Side-chain changes in a minibinder against methylthioribulose-1-phosphate dehydratase

This site on methylthioribulose-1-phosphate dehydratase, from the Terrabacteria group, poses a mixed chemical problem: a binder must cover aromatic side chains on helices while accommodating charged groups and loop backbone nearby. All structures and binding outcomes here were computed, and none was measured.

Target sequence: MRLMYAEIREQMCEIARDMWERRLTNAAGGNFAVRVGEDRILVTPSLMSERKHCRLHPEDMLLIDSRENILEGAGKLSRETDMHILLLSGFRNIGATIHAHPFYCMPFVAFAQPIPNVTEATMGRGYVECIPWTKAYTRELAENVYKYFDERRELAERKPLGMILPKHGVVVSGPDLFGAYSMLERIEADAFCNLSKAFVVPPED

Starting binder, 70 residues: MNVDLDSMNFREIGQLAAALMPIMKRYSNSEDPAEQQLFDDSQALLAEAVPAAKEARRRLAEETGDPRDL

Predicted structure:
Amino acid sequence: MRLMYAEIREQMCEIARDMWERRLTNAAGGNFAVRVGEDRILVTPSLMSERKHCRLHPEDMLLIDSRENILEGAGKLSRETDMHILLLSGFRNIGATIHAHPFYCMPFVAFAQPIPNVTEATMGRGYVECIPWTKAYTRELAENVYKYFDERRELAERKPLGMILPKHGVVVSGPDLFGAYSMLERIEADAFCNLSKAFVVPPED
Amino acid sequence: MNVDLDSMNFREIGQLAAALMPIMKRYSNSEDPAEQQLFDDSQALLAEAVPAAKEARRRLAEETGDPRDL
């Protein structure tokens, strides 16, 4: 049986497995989407992390259009699919989006605190900031996510960005799947550095 | 291994914390009881390290007189 976009589906499987093994998400959630053609999006299935621990196969991905019609695949869409569609449809140079619960980011998520940019890997991208708390799995959340990126449109169209959904997780963007995943890795590294600051900053000489 | 936090300086406590946090991350999703125990032990030790680091930094500030050490 031949699946459309087989290479991209394999890359999504590799990324999903790597996310779990590196604790860039947890059992409470995680999903991502990739633009693969004109009005064509591949998205991870519902309960990817909770049920599958991100161990996906290429056939688990759902091929959809912007109206959420499932064109290929038998699984269920995540209730967070709306925000991926809004970003992928609304920005020319966003080709992938990831929602995740990275271990070092979660303290900032829980307390609605921005993650300061503290390495060269993130310093040119603006801060990883919070939107106002918004109930998960709502159209309002998807619209507030879109608004965050739209307020930063010039930057969002040039570079990957990250943002915090208070009490829930993070969202990152990229020009392609690996660009979005690289951004997720970079904000996790910044989070670790910020959490470690109290222990690492030496006394002044 | 038994760790005497009260005898450690600020840098030594930071090195300990830097070792404990990756261990907690690695085992945070585990369902294996032994790995859960490693997570719990690391979390408990890190929790003790927080007040110890604060005290070590306060002692250093008193010795140097530099408010930036507070």

At the start, the binder's Phe10, Ile13, Ala17 and Ala53 gathered around target Phe199, while its Met24, Ser28 and Phe39 met target Phe103. Each round changed the baseline, meaning the best binder up to that point.

Round 1 put glutamine in place of Ala17 and tryptophan in place of Asn29, and the predicted interaction suffered. Ala17, on the first helix, had rested against target Phe199. Asn29, in the following loop, had touched target Trp20, Arg23 and Asn26 and hydrogen-bonded to the Thr25 backbone. The variant could not be placed reliably, but either larger side chain may have fitted poorly.

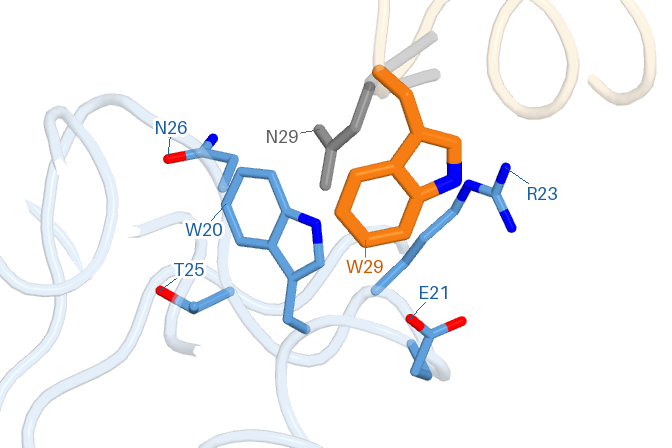
Tryptophan in place of Asn29 near target Trp20, Arg23 and Thr25, with the old side chain gray, the new one orange and target residues blue. Each close-up shows one of several predicted models, with close polar atoms joined by dashes; the text counts only contacts that most of the models share.

In round 2, isoleucine in place of Met24 and methionine in place of Leu60 were detrimental to predicted binding. Met24 had lain against target Phe103, whereas Leu60, on the second helix, had no consistent partner. The new contacts were uncertain, though branched isoleucine may follow a ring less easily than flexible methionine.

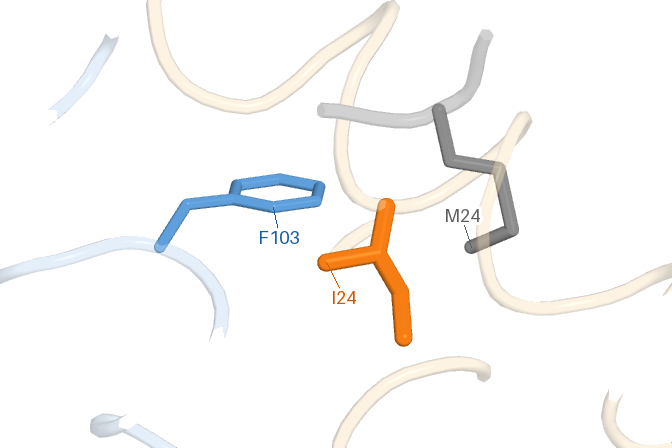
Isoleucine in place of Met24, beside target Phe103.

The round 3 binder, with tyrosine in place of Met21 and valine in place of Lys25, was predicted to underperform the baseline. From the first helix, Met21 had covered target Phe192 and Ser196, while Lys25 ran along target Arg23, Phe103 and Tyr104 and formed a salt bridge with Glu188. Valine cannot make that bridge, but no dependable pose emerged and either change could be responsible.

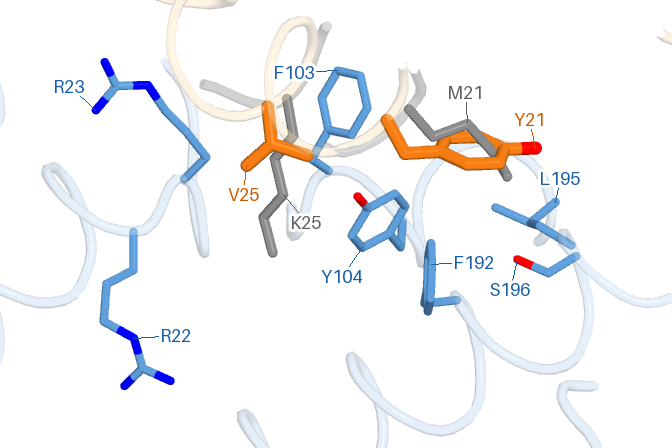
Tyrosine in place of Met21 and valine in place of Lys25, near target Arg23, Phe103 and Phe192.

With valine in place of Gly14 and methionine in place of Ser28 in round 4, the modelled interaction weakened. Gly14 had grazed target Phe199, and Ser28 had sat against target Phe103. Added bulk on the first helix may have crowded these rings, although the resulting geometry was unclear.

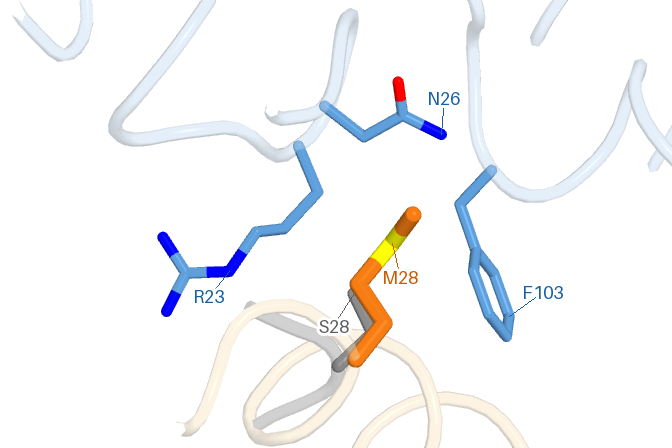
Methionine in place of Ser28, near target Arg23, Asn26 and Phe103.

In round 5, serine in place of Lys25 and tryptophan in place of Asn29 harmed computed binding. There was no trustworthy pose, but serine is short and uncharged, so the salt bridge to target Glu188 was presumably lost, perhaps along with the hydrogen bond to target Thr25.

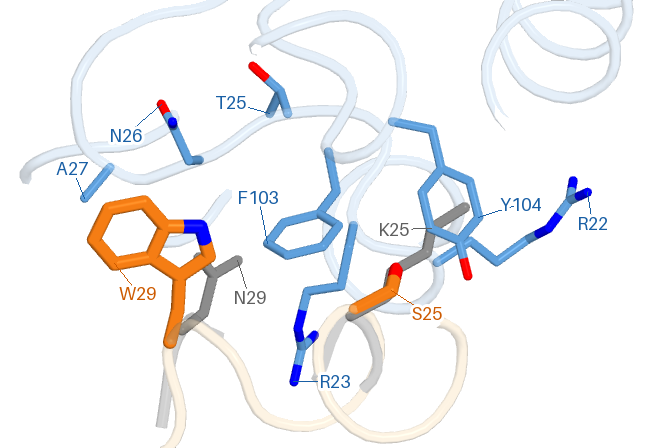
Serine in place of Lys25 and tryptophan in place of Asn29, laid onto the earlier pose near target Arg23, Thr25 and Phe103.

Carrying threonine in place of Ile13 and glycine in place of Ala49, the round 6 binder fell below the baseline in predicted binding. Ile13 had leaned on target Phe199, which Ala49 only brushed. The variant's placement was uncertain; both changes remove nonpolar surface, and glycine may also have loosened the second helix.

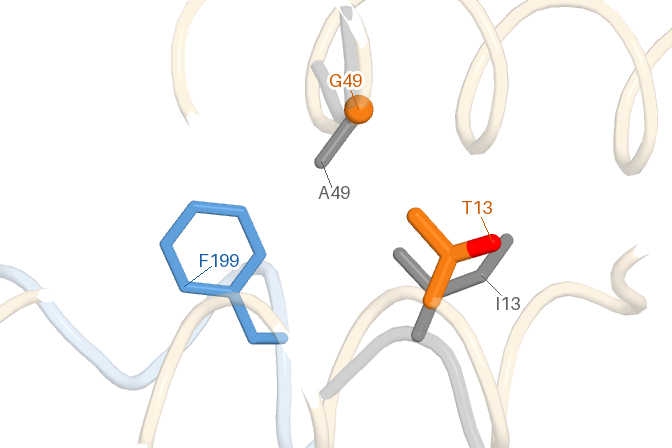
Threonine in place of Ile13 and glycine in place of Ala49, around target Phe199.

Round 7 put leucine in place of Gly14 alone, and the predicted interaction suffered. Glycine's glancing contact with target Phe199 gave way to no well-defined arrangement. Together with the earlier valine variant, this suggested little room for bulk here.

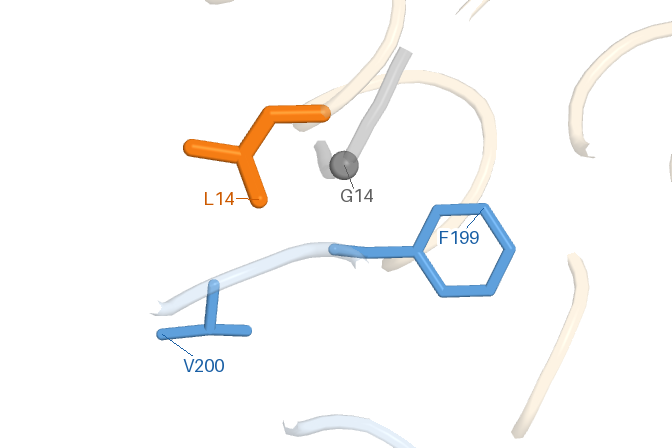
Leucine in place of Gly14, laid onto the earlier pose beside target Phe199 and Val200.

In round 8, phenylalanine in place of both Ala53 and Asp69 was beneficial to predicted binding. On the second helix, Phe53 reached target Ala198 as well as Phe199. Phe69, in the binder's tail, skimmed target Pro203, where aspartate had made no lasting contact. Binder Glu31 also gained a hydrogen bond to target His53. Greater nonpolar coverage probably helped, and the pair entered the baseline with their contributions unseparated.

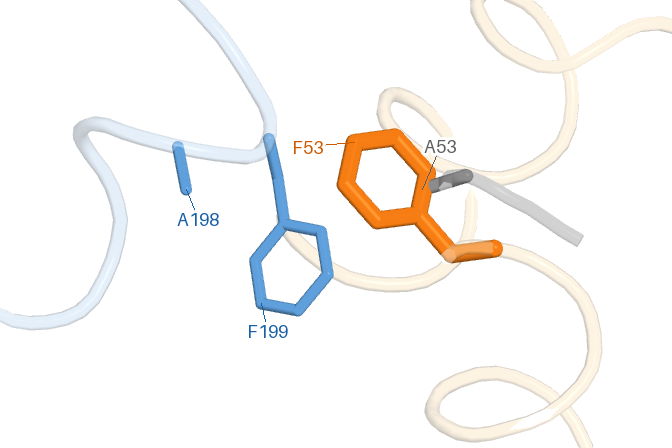
Phenylalanine in place of Ala53, beside target Ala198 and Phe199.

The round 9 binder, with alanine in place of Phe10 and methionine in place of Arg57, was predicted to outperform that baseline. Phe10 had by then lost steady contact, and Ala10 lightly touched target Val201. Arg57 had only brushed target Ala198 and Pro203, whereas Met57 settled against Val201, a plausible hydrophobic match. Elsewhere, binder Val50 met target Phe199, Phe53 met target Val201, and Arg68 hydrogen-bonded to the backbone of target Pro203. Both changes were kept.

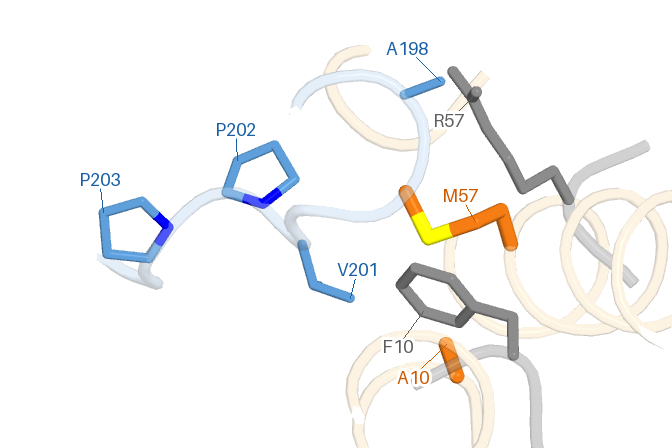
Alanine in place of Phe10 and methionine in place of Arg57, near target Ala198, Val201 and Pro203.

With methionine in place of Phe53 in round 10, the modelled interaction suffered badly. The ring had lain across target Phe199 and Val201, and without it no convincing pose was found. Since methionine is also hydrophobic, the ring's breadth and rigidity probably mattered.

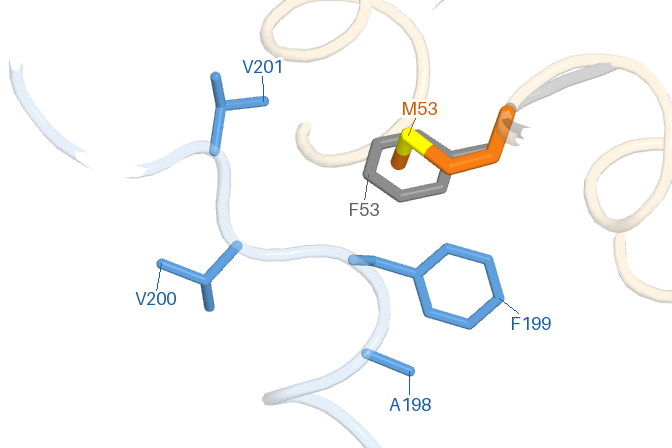
Methionine in place of Phe53, laid onto the earlier pose near target Phe199 and Val201.

In round 11, arginine in place of Met21 was strongly detrimental to computed binding. Methionine had nestled among target Phe192, Leu195 and Ser196. Arginine's position was unresolved, but burying a charge on this largely nonpolar patch would likely be costly.

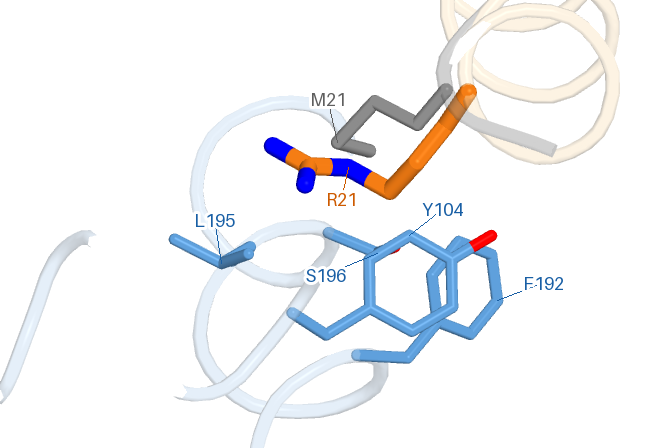
Arginine in place of Met21, laid onto the earlier pose near target Phe192, Leu195 and Ser196.

Carrying glycine in place of Met21 and arginine in place of Lys25, the round 12 binder fell far below the baseline in predicted binding. It could not be positioned with confidence. Glycine removed the side chain covering target Phe192 and Leu195, so the loss cannot be pinned on arginine, which retained a positive charge for target Glu188.

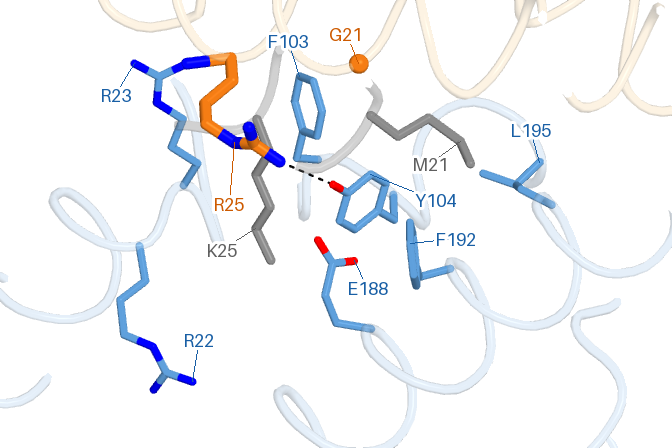
Glycine in place of Met21 and arginine in place of Lys25, near target Phe103, Glu188 and Phe192.

Round 13 put methionine in place of Lys25 and tyrosine in place of Leu60, and the predicted interaction weakened sharply. Leu60 had only grazed target Val201. Methionine resembles the lysine stem that had lain along target Phe103 and Tyr104, but cannot pair with Glu188. With no reliable pose, lost charge and tyrosine's bulk both remained possible causes.

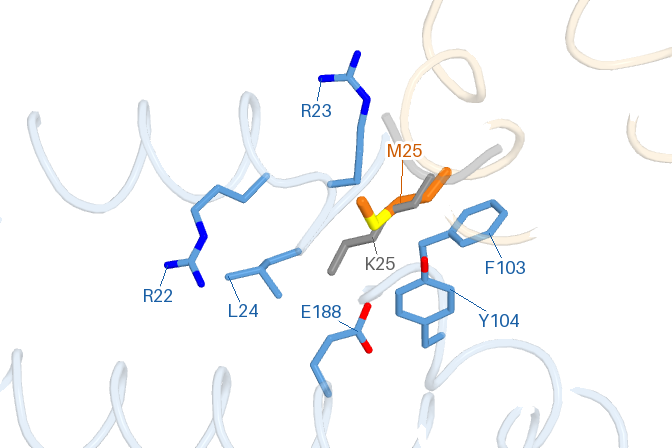
Methionine in place of Lys25, near target Phe103, Tyr104 and Glu188.

In round 14, aspartate in place of Lys25 and tyrosine in place of Phe69 were very harmful to modelled binding. Phe69 had come to rest on target Val201, Pro202 and Glu204. The new contacts were undetermined, but aspartate could have repelled target Glu188, obscuring any effect of the tyrosine hydroxyl.

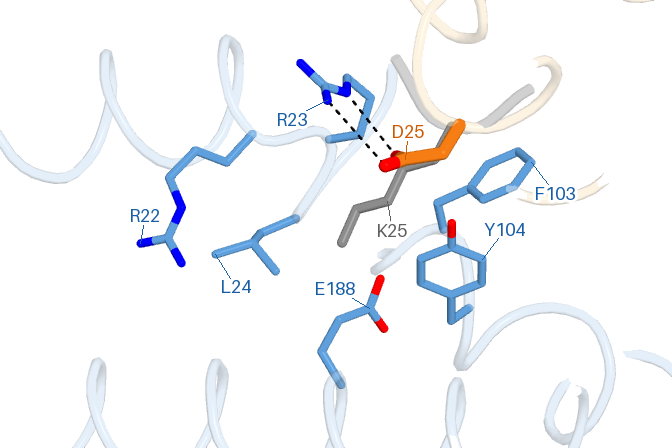
Aspartate in place of Lys25, near target Arg23, Tyr104 and Glu188.

The round 15 binder, with glutamine in place of Asn29, roughly matched the baseline in predicted binding. The longer amide stayed against target Trp20 and Arg23 and reached Asn26, but lost the hydrogen bond to Thr25, while binder Phe39 left target Phe103. Gains and losses apparently balanced, and asparagine was retained.

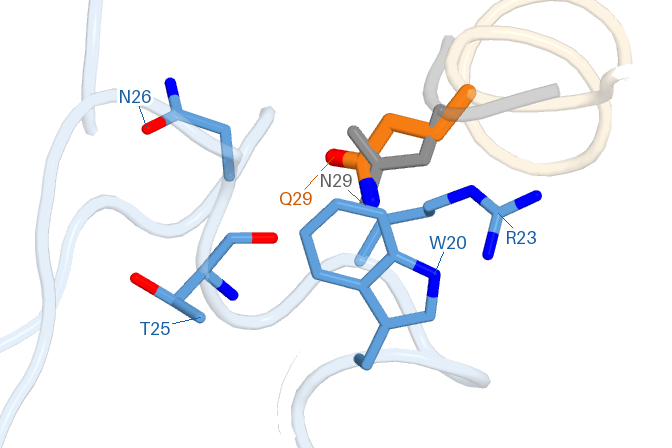
Glutamine in place of Asn29, among target Trp20, Arg23, Thr25 and Asn26.

With isoleucine in place of Ala18 in round 16, the predicted interaction benefited greatly. Alanine had scarcely reached target Phe192 from the first helix, whereas isoleucine fitted against target Ser196 and Phe199. It probably filled a gap beside binder Met21, making the hydrophobic face more continuous, and it was kept.

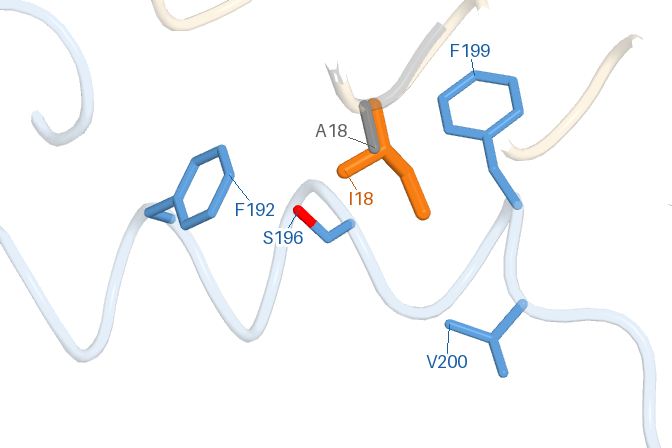
Isoleucine in place of Ala18, near target Phe192, Ser196 and Phe199.

The best design overall combined Ala10, Ile18, Phe53, Met57 and Phe69. It had a confidently modelled interface and was predicted to bind far better than the start.

Final sequence: MNVDLDSMNAREIGQLAIALMPIMKRYSNSEDPAEQQLFDDSQALLAEAVPAFKEAMRRLAEETGDPRFL

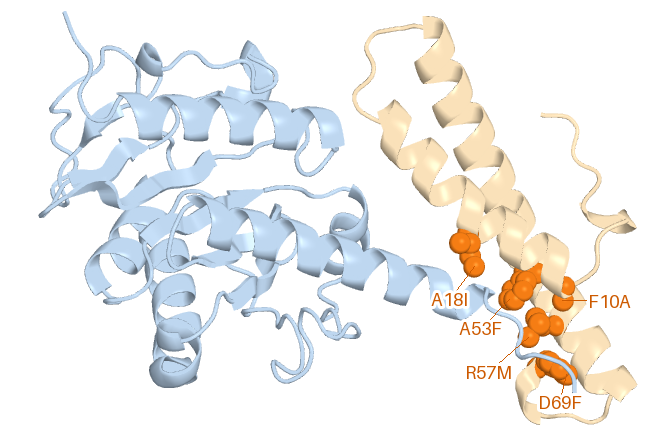
The final complex, with the target pale blue, the binder pale orange and side chains that differ from the start as orange spheres.

For this target, the predictions favor a hydrophobic face spanning its Phe192 to Val201, supplied by a branched aliphatic residue at binder position 18, methionine at 21 and an aromatic ring at 53. Binder Met57 and Phe69 extend that face along the target's terminal loop, though neither was tested alone. Toward the other end, they favor lysine at 25, with its stem against target Phe103 and Tyr104 and its charge at Glu188, and an amide at 29 beside target Trp20 and Arg23.

The predictions argue most directly against bulk at binder position 14, a positive charge at 21 and loss of the ring at 53. Replacing Lys25 or putting tryptophan at 29 also fared poorly each time, although always alongside another change.